Designing a minibinder against a histidine triad protein

The target is a histidine triad (HIT) protein, or possibly one domain of it: MLDCIFCQIIQGQLPCARIYEDDRVLSFLDINPVARGHALVVPKRHYSTLFHIPPEDLEACIVAAKRVGAAVFKGVGASGLNVLQNNYRAAGQLIDHFHLHLIPRHAHDGFFTAWPGKPYPTGELDRILRKILPEV

The starting binder is a helical protein of 81 residues: QTPFDLARELSAGFSERFQKKMMRFAYLIQFLEAKGKTYKEIRAEMEAFLKRFGVTDPKHVKAARELFEKARKAHEEAEAQ

Predicted starting complex, target first:
């Protein structure tokens, strides 16, 4: 918490290029952007992942992301926008504070170009579904 | 090479607590660069950072100052292009 860069930004111990703020949420520009206007939306309370953030703070984050995302999209003249959230290192989470990425996209910008999808083998779809359903 | 890359490299043999302080220092450098601050100004902020976060161990101070100097050199080389 006090060792987290986002917590330090929220507490005013580190500066940021602030876009939006309310009592639950802070939004600012990523200083290592993958595209011009790459923004972050973070809850002011420290939660590590999607599985740790309570519903009311999660709702505040996604609503802020809609507002900030529209501003980023228009302000940089984007042709698309990704809203991306990573959980754990295996999915690319480097800072253990829940955050939404808002990434402006342009035609042929070279990022997230294709997802390597493959169909399930016979019977595998149902097998996987049966494993997931009890955990819902 | 970004200040975050340099911080990771220069702090790799230190405690996780100090590694996190170095990442915060890298953030400060990169933010101030993006705001167009001079390295004289960034040096002043570095020294204030060391005091504010109680960085007093000589090995830690050395690593933080080395990060600053390497970041400054990389920035000056990029601007000379």
């Amino acid at each position: 918490m006090l060792d987290c860069i986002f917590c330090q930004i929220i507490q005013g111990q580190l500066p940021c290029a602030r876009i939006y703020e309310d009592d639950r949420v802070l939004s600012f520009l990523d200083i290592n952007p993958v595209a011009r206007g790459h923004a972050l939306v973070v809850p002011k309370r420290h939660y590590s992942t999607l599985f740790h953030i309570p519903p009311e703070d999660l709702e505040a984050c996604i609503v802020a992301a809609k507002r900030v995302g529209a501003a980023v999209f228009k302000g940089v003249g984007a042709s698309g926008l990704n809203v991306l959230q990573n959980n754990y290192r295996a999915a690319g989470q480097l800072i253990d504070h829940f955050h939404l990425h808002l990434i402006p996209r342009h035609a042929h910008d070279g990022f997230f170009t294709a997802w390597p999808g493959k169909p399930y083998p016979t019977g595998e779809l149902d097998r996987i579904l049966r494993k997931i359903l009890p955990e819902v | 090479q970004t200040p975050f890359d340099l911080a990771r490299e220069l702090s790799a043999g230190f405690s996780e607590r100090f590694q996190k302080k170095m990442m915060r220092f890298a953030y400060l450098i990169q933010f101030l660069e993006a705001k167009g601050k001079t390295y004289k100004e960034i040096r002043a902020e570095m020294e204030a950072f060391l005091k504010r976060f109680g960085v007093t161990d000589p090995k830690h101070v050395k690593a933080a100052r080395e990060l600053f100097e390497k970041a400054r050199k990389a920035h000056e080389e990029a601007e000379a292009q």

The site comprises the target's helical residues I5, Q8 and I9, and its loop residues L2 to C4, Q13 to A17, I31 and N32. Nothing here is measured; all structures and effects are predicted. Each design is compared with its parent, the best design so far, and its mutations carry forward only if it replaces that parent.

1. Binder F4, in helix 1, touches target I31. Binder Y27, in helix 2, rests against target I5, I9, L14 and I31 and hydrogen-bonds to the P15 backbone. What do F4W and Y27F do to predicted affinity? They lower it. W4 shifts to target I5, while F27 keeps the nonpolar contacts but lacks the hydroxyl for the hydrogen bond. That loss may be the cost, though the tryptophan could share responsibility.

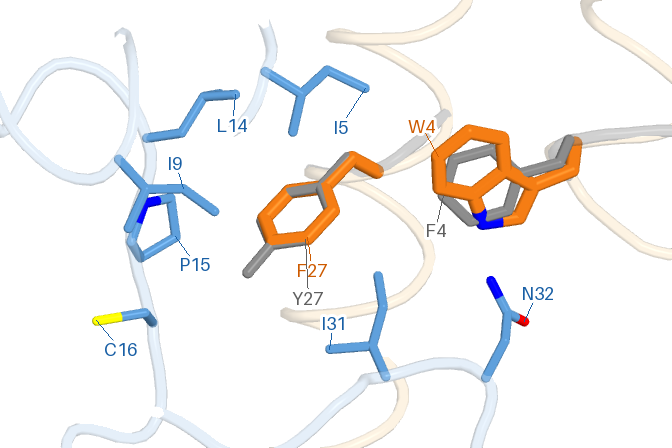
Y27F and F4W near target I5, P15 and I31, with old side chains gray, new ones orange and target residues blue. Here and below, any dashes link polar atoms that lie close in one sampled model; the text follows the consensus of the predictions, so the two can differ.

2. Do F4W and Y27S, replacing the same two rings beside target I31, raise, lower or preserve predicted binding? They lower it sharply, and the binder can no longer be placed reliably. The previous design also has F4W, so the further drop points to serine, probably too small and polar to cover the target's nonpolar patch.

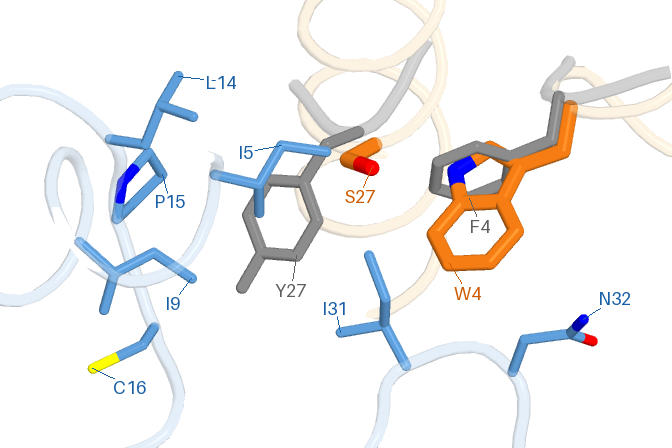
Y27S and F4W with target I5, I9, L14 and I31.

3. Binder F31 lies over target P15, C16, A17 and I31, and binder R52 grazes target Q13. True or false: F31I with R52N changes binding very little? False; predicted binding deteriorates. The new isoleucine misses target A17, and N52 makes no lasting contact. Although binder L28 reaches target L14 and binder K35 bonds to the target's C16 backbone, a branched side chain may cover this loop less well than a flat ring.

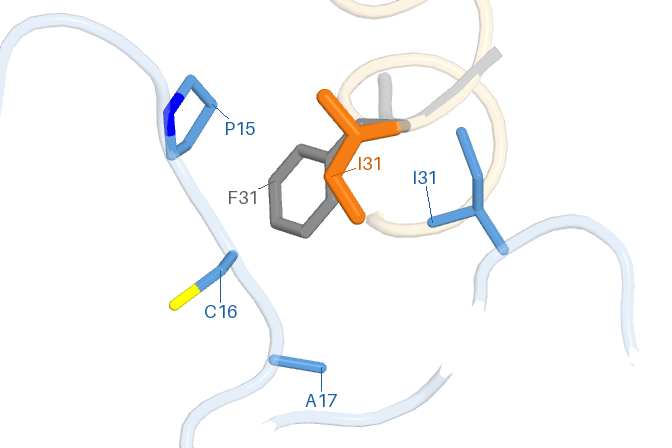
F31I with target P15, C16, A17 and I31.

4. Binder M23 brushes target I5, part of the patch under binder Y27. Can you tell whether M23V with Y27M improves on the parent? No, computed binding declines steeply. V23 has no stable contact, and M27 keeps only target I5 and L14. Binder F4 and K20 lose their packing, although R24 adds contacts. Flexible methionine seems a poor substitute for tyrosine's ring and hydroxyl.

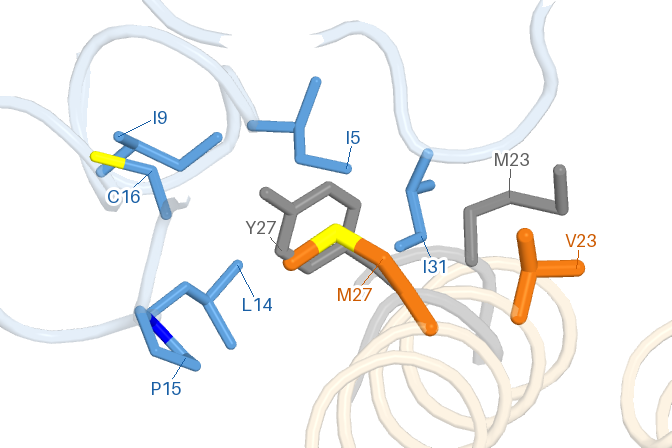
Y27M and M23V with target I5, I9, L14 and P15.

5. What do F4K and Y27N, which remove the binder rings touching target I31 and its nonpolar neighbours, do to affinity? They are predicted to lower it greatly. No dependable bound structure emerges, so the new contacts are unknown. Lysine and asparagine plausibly pay a price for shedding water against a surface with few polar partners.

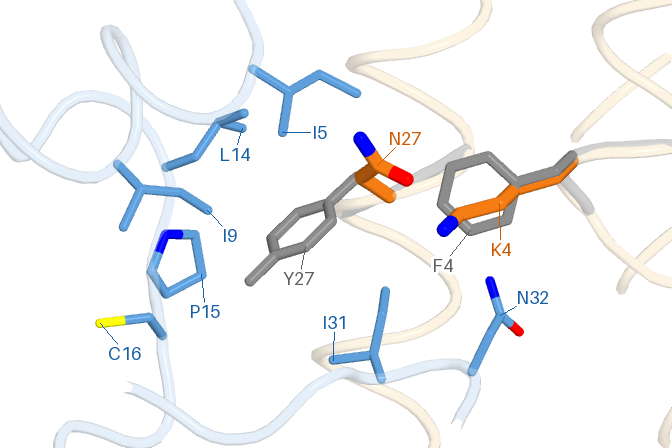
Y27N and F4K laid onto the parent's pose, near target I5, L14 and I31.

6. Binder R24 forms a salt bridge with target D3, bonds to the L2 backbone and touches Q8 and L14, while binder R52 skims target Q13. Do R24E and R52S raise, lower or preserve modelled binding? They roughly preserve it. E24 retains only the packing against target Q8 and L14, and S52 has no persistent contact. Tolerance of a charge reversal suggests that the polar bonds of R24 bring little net benefit.

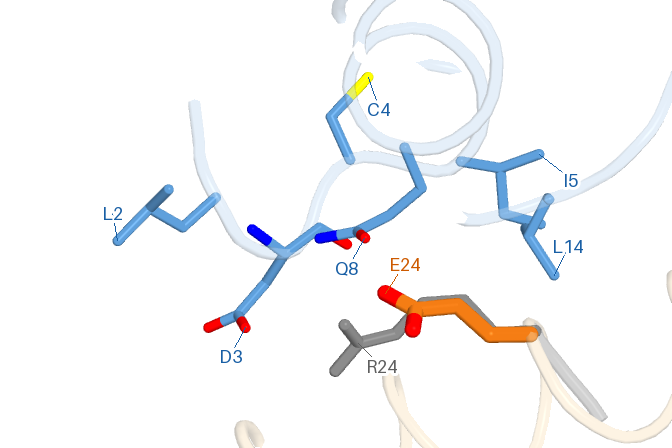
R24E with target L2, D3, Q8 and L14.

7. Binder F4 and F31 both touch target I31, and F31 also covers target P15 to A17. True or false: F4M with F31K leaves binding much as it is? False; predicted binding deteriorates badly, and the binder's position becomes uncertain. A charge on this largely nonpolar loop is a likely cause, though the loss of F4 may contribute.

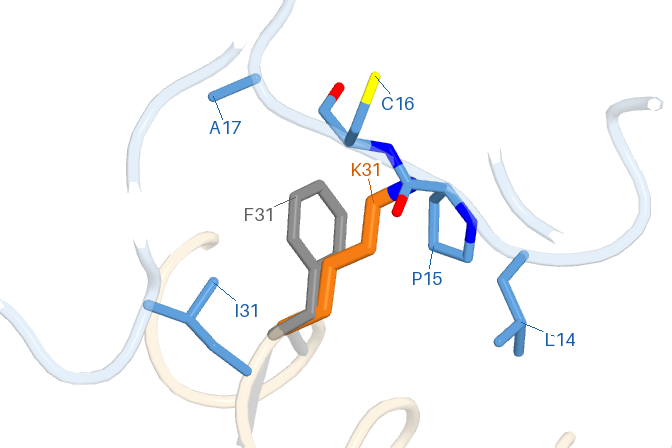
F31K laid onto the parent's pose, near target P15, C16, A17 and I31.

8. Binder R24 has its polar links to target L2 and D3, whereas binder K37 sits in a loop without regular target contact. Does the design with R24L and K37Y bind better? Yes, predicted binding improves greatly, and it becomes the parent. L24 packs against target I5, Q8 and L14, binder R52 settles against target Q13, and Y37 stays off the interface. Leucine probably suits these nonpolar neighbours better than arginine does, but the mutations are not tested separately.

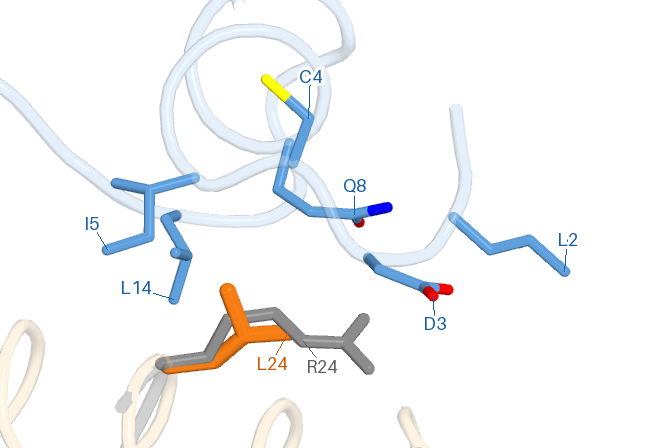
R24L with target D3, I5, Q8 and L14.

9. Binder L24 now touches target I5, Q8 and L14, while binder E79, in helix 4, has no regular partner. What do L24K and E79Q do to computed affinity? They lower it. K24 gains a salt bridge and a backbone hydrogen bond with target D3 but loses I5. Pairing with the aspartate appears to be worth less than nonpolar packing here.

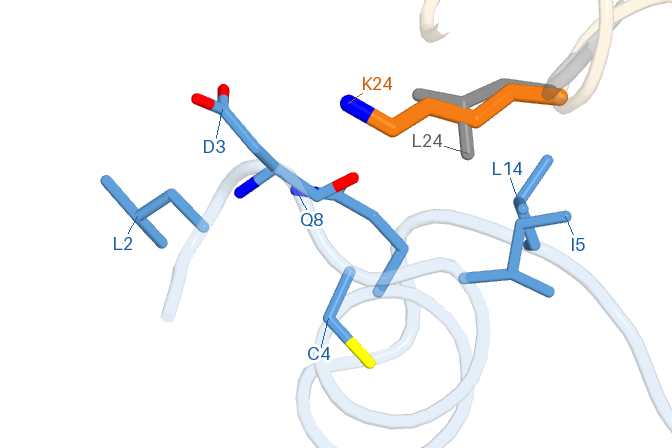
L24K with target D3, I5, Q8 and L14.

10. Binder K20 forms a salt bridge with target D3, and binder R52, in helix 3, leans on target Q13. Do K20R and R52L strengthen, weaken or preserve predicted binding? They weaken it. Both new residues touch the same partners, but the salt bridge passes from position 20 to binder R17. With so much retained, the contacts do not explain the decline.

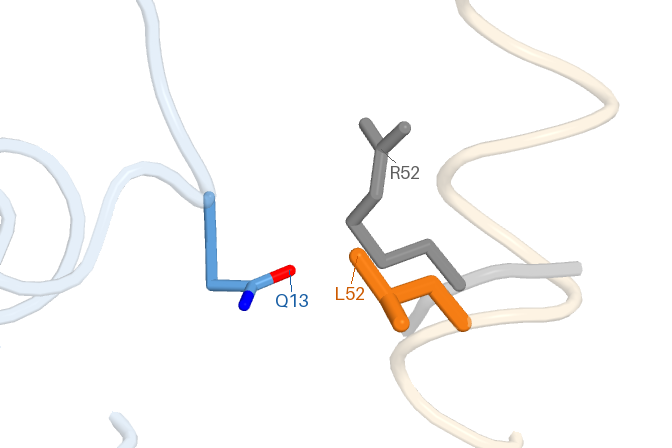
R52L with target Q13.

11. Binder Y27 covers the nonpolar patch, while binder Q30 touches target I31 and hydrogen-bonds to its backbone and to N32. True or false: Y27I with Q30E makes little difference? False; modelled binding deteriorates severely, leaving no trustworthy bound arrangement. Isoleucine lacks tyrosine's reach and hydroxyl, and a glutamate side chain cannot donate hydrogen bonds, so either could be responsible.

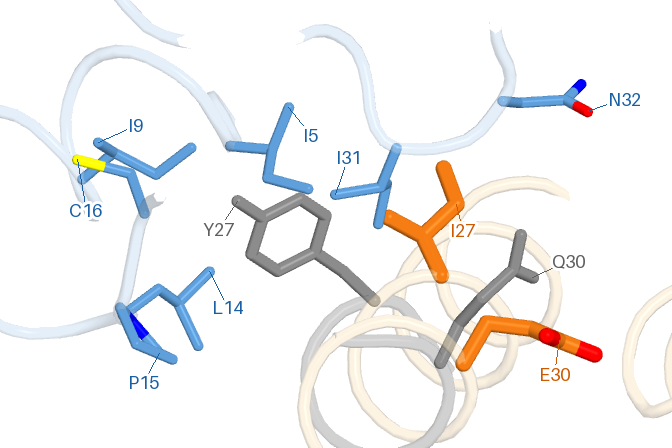
Y27I and Q30E with target I9, P15, I31 and N32.

12. Binder L28 rests on target P15, and binder Q30 bonds to target I31 and N32. Would you expect L28M with Q30I to improve binding? No, it is predicted to decline. M28 only grazes target L14, and I30 touches target I31 without the hydrogen bonds. This edge of the site may need a polar partner, though the lost proline contact could also matter.

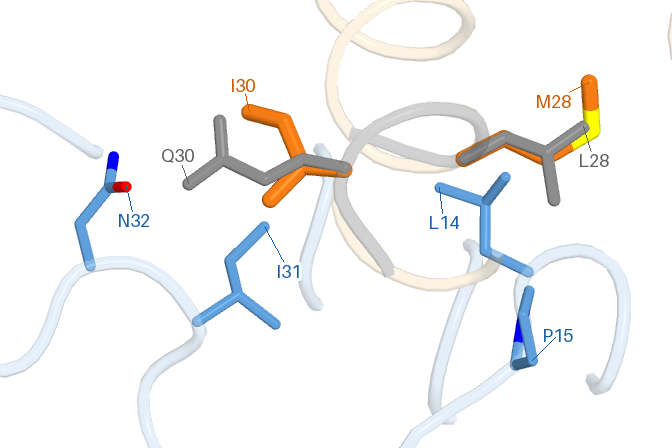
Q30I and L28M with target L14, P15, I31 and N32.

13. Binder R17 just reaches target L2, and binder K20 pairs with target D3. What do R17L and K20Y do to predicted affinity? They lower it substantially. L17 has no lasting contact, while Y20 lies along target L2, D3 and C4 and bonds to the L2 and C4 backbone. Removing positive charge near the aspartate, and with it the salt bridge, may outweigh these additions.

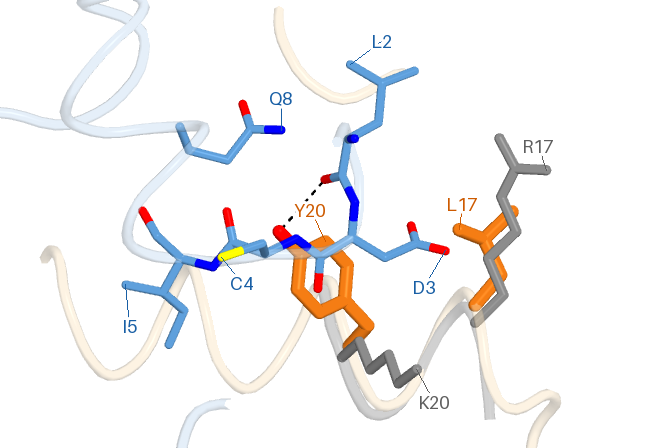
K20Y and R17L with target L2, D3 and C4.

14. Binder L24 contacts target I5, Q8 and L14, while binder A34 has no steady partner. Do L24F and A34Q raise, lower or preserve computed binding? They raise it, and this design becomes the parent. F24 keeps leucine's contacts and extends to target D3 and C4, and Q34 hydrogen-bonds to the target's I31 backbone. The broader ring, the added bond or both could account for the gain.

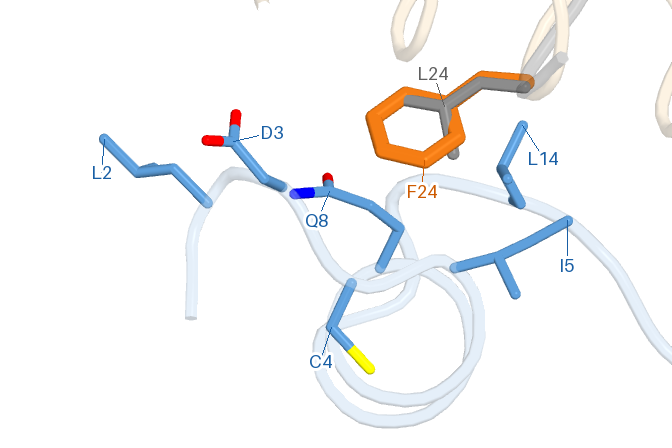
L24F with target D3, C4, I5, Q8 and L14.

15. Binder Q30 bonds to target I31 and N32, and binder F53, in helix 3, covers target Q8, Q13 and L14. True or false: Q30L with F53H hardly changes binding? False; predicted binding deteriorates. L30 merely touches target I31, and H53 trades its packing for a hydrogen bond to target Q8. Binder F4 and R52 also lose contacts, while F31 and F49 gain some. Each position plausibly prefers its original chemistry, polar at 30 and nonpolar at 53.

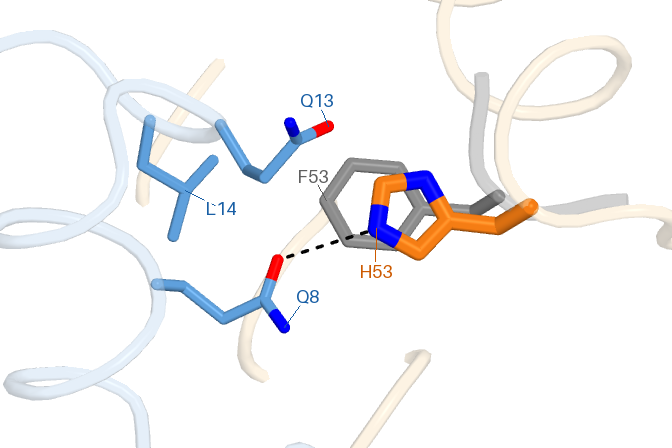
F53H with target Q8, Q13 and L14.

16. Binder F24 and Y27 sit a helical turn apart and share target I5 and L14. Does F24S with Y27I improve on the parent? No, modelled binding declines markedly. S24 bonds to target Q8 and touches L14, while I27 retains only target I5 and I31. The smaller side chains probably leave much of the nonpolar patch uncovered.

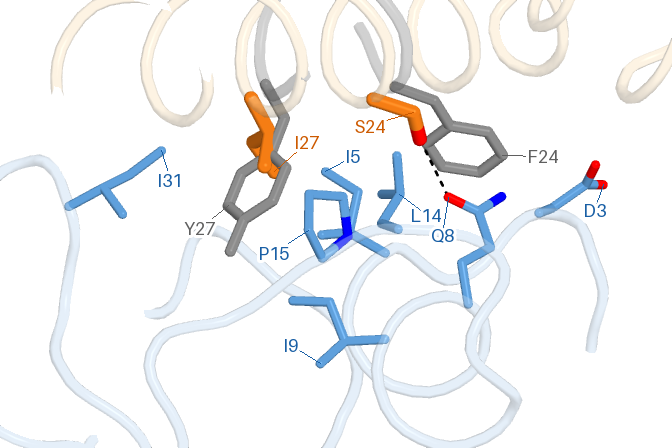
Y27I and F24S with target I5, Q8, L14 and I31.

17. Binder F24 spans target D3, C4, I5, Q8 and L14, and binder L28 meets target P15. What do F24I and L28G do to expected affinity? They lower it greatly. I24 misses target C4 and Q8, G28 makes no stable contact, and the contacts of helix 3 rearrange. Beyond the lost packing, glycine may destabilize helix 2, which carries most of the interface.

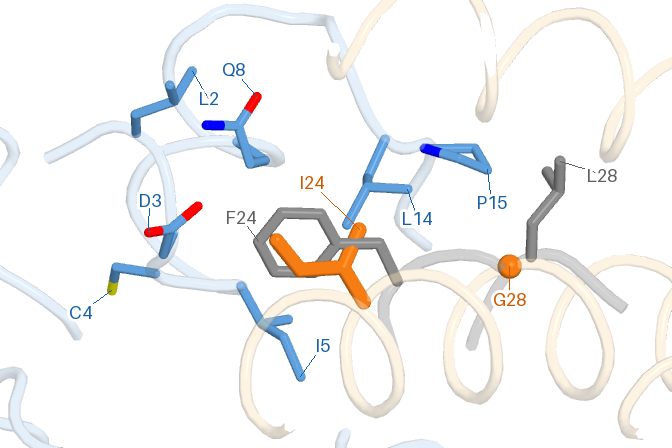
F24I and L28G with target C4, Q8, L14 and P15.

18. Binder F24 reaches target C4 among its other partners, and binder F31 covers target P15, C16 and A17. Do F24L and F31Y raise, lower or preserve predicted binding? They lower it. L24 loses target C4, and Y31 gains a bond to the target's C16 backbone but gives up A17. This fits a preference for phenylalanine at 24, although the added hydroxyl at 31 may also carry a cost.

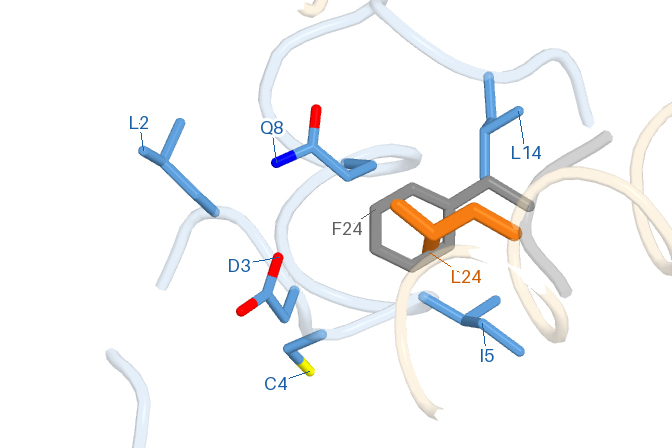
F24L with target D3, C4, I5, Q8 and L14.

The best overall is design 14, which differs from the start by R24F, A34Q and K37Y and is predicted to bind far better, through a confidently modelled interface: QTPFDLARELSAGFSERFQKKMMFFAYLIQFLEQKGYTYKEIRAEMEAFLKRFGVTDPKHVKAARELFEKARKAHEEAEAQ

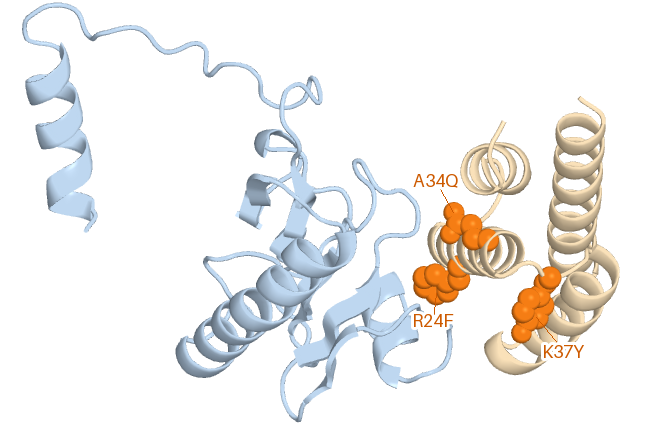
The final complex, with the target pale blue, the binder pale orange and side chains that differ from the start as orange spheres.

The predictions favor a row of aromatic side chains along binder helix 2. F24 covers target D3 to I5, Q8 and L14; Y27 lies on target I5, I9, L14 and I31 while bonding to the P15 backbone; and F31 covers target P15 to A17. The case for a ring at 27 is the clearest, while the other preferences rest on paired mutations and are less certain.

Around this core, the predictions favor nonpolar support from binder F4, L28 and F53, glutamines at 30 and 34 to hydrogen-bond with the target's I31 loop, and lysine at 20 beside target D3. They argue against small or nonaromatic residues at 27, charge at 24 or 31, glycine at 28, and giving up broad nonpolar packing for an extra polar bond.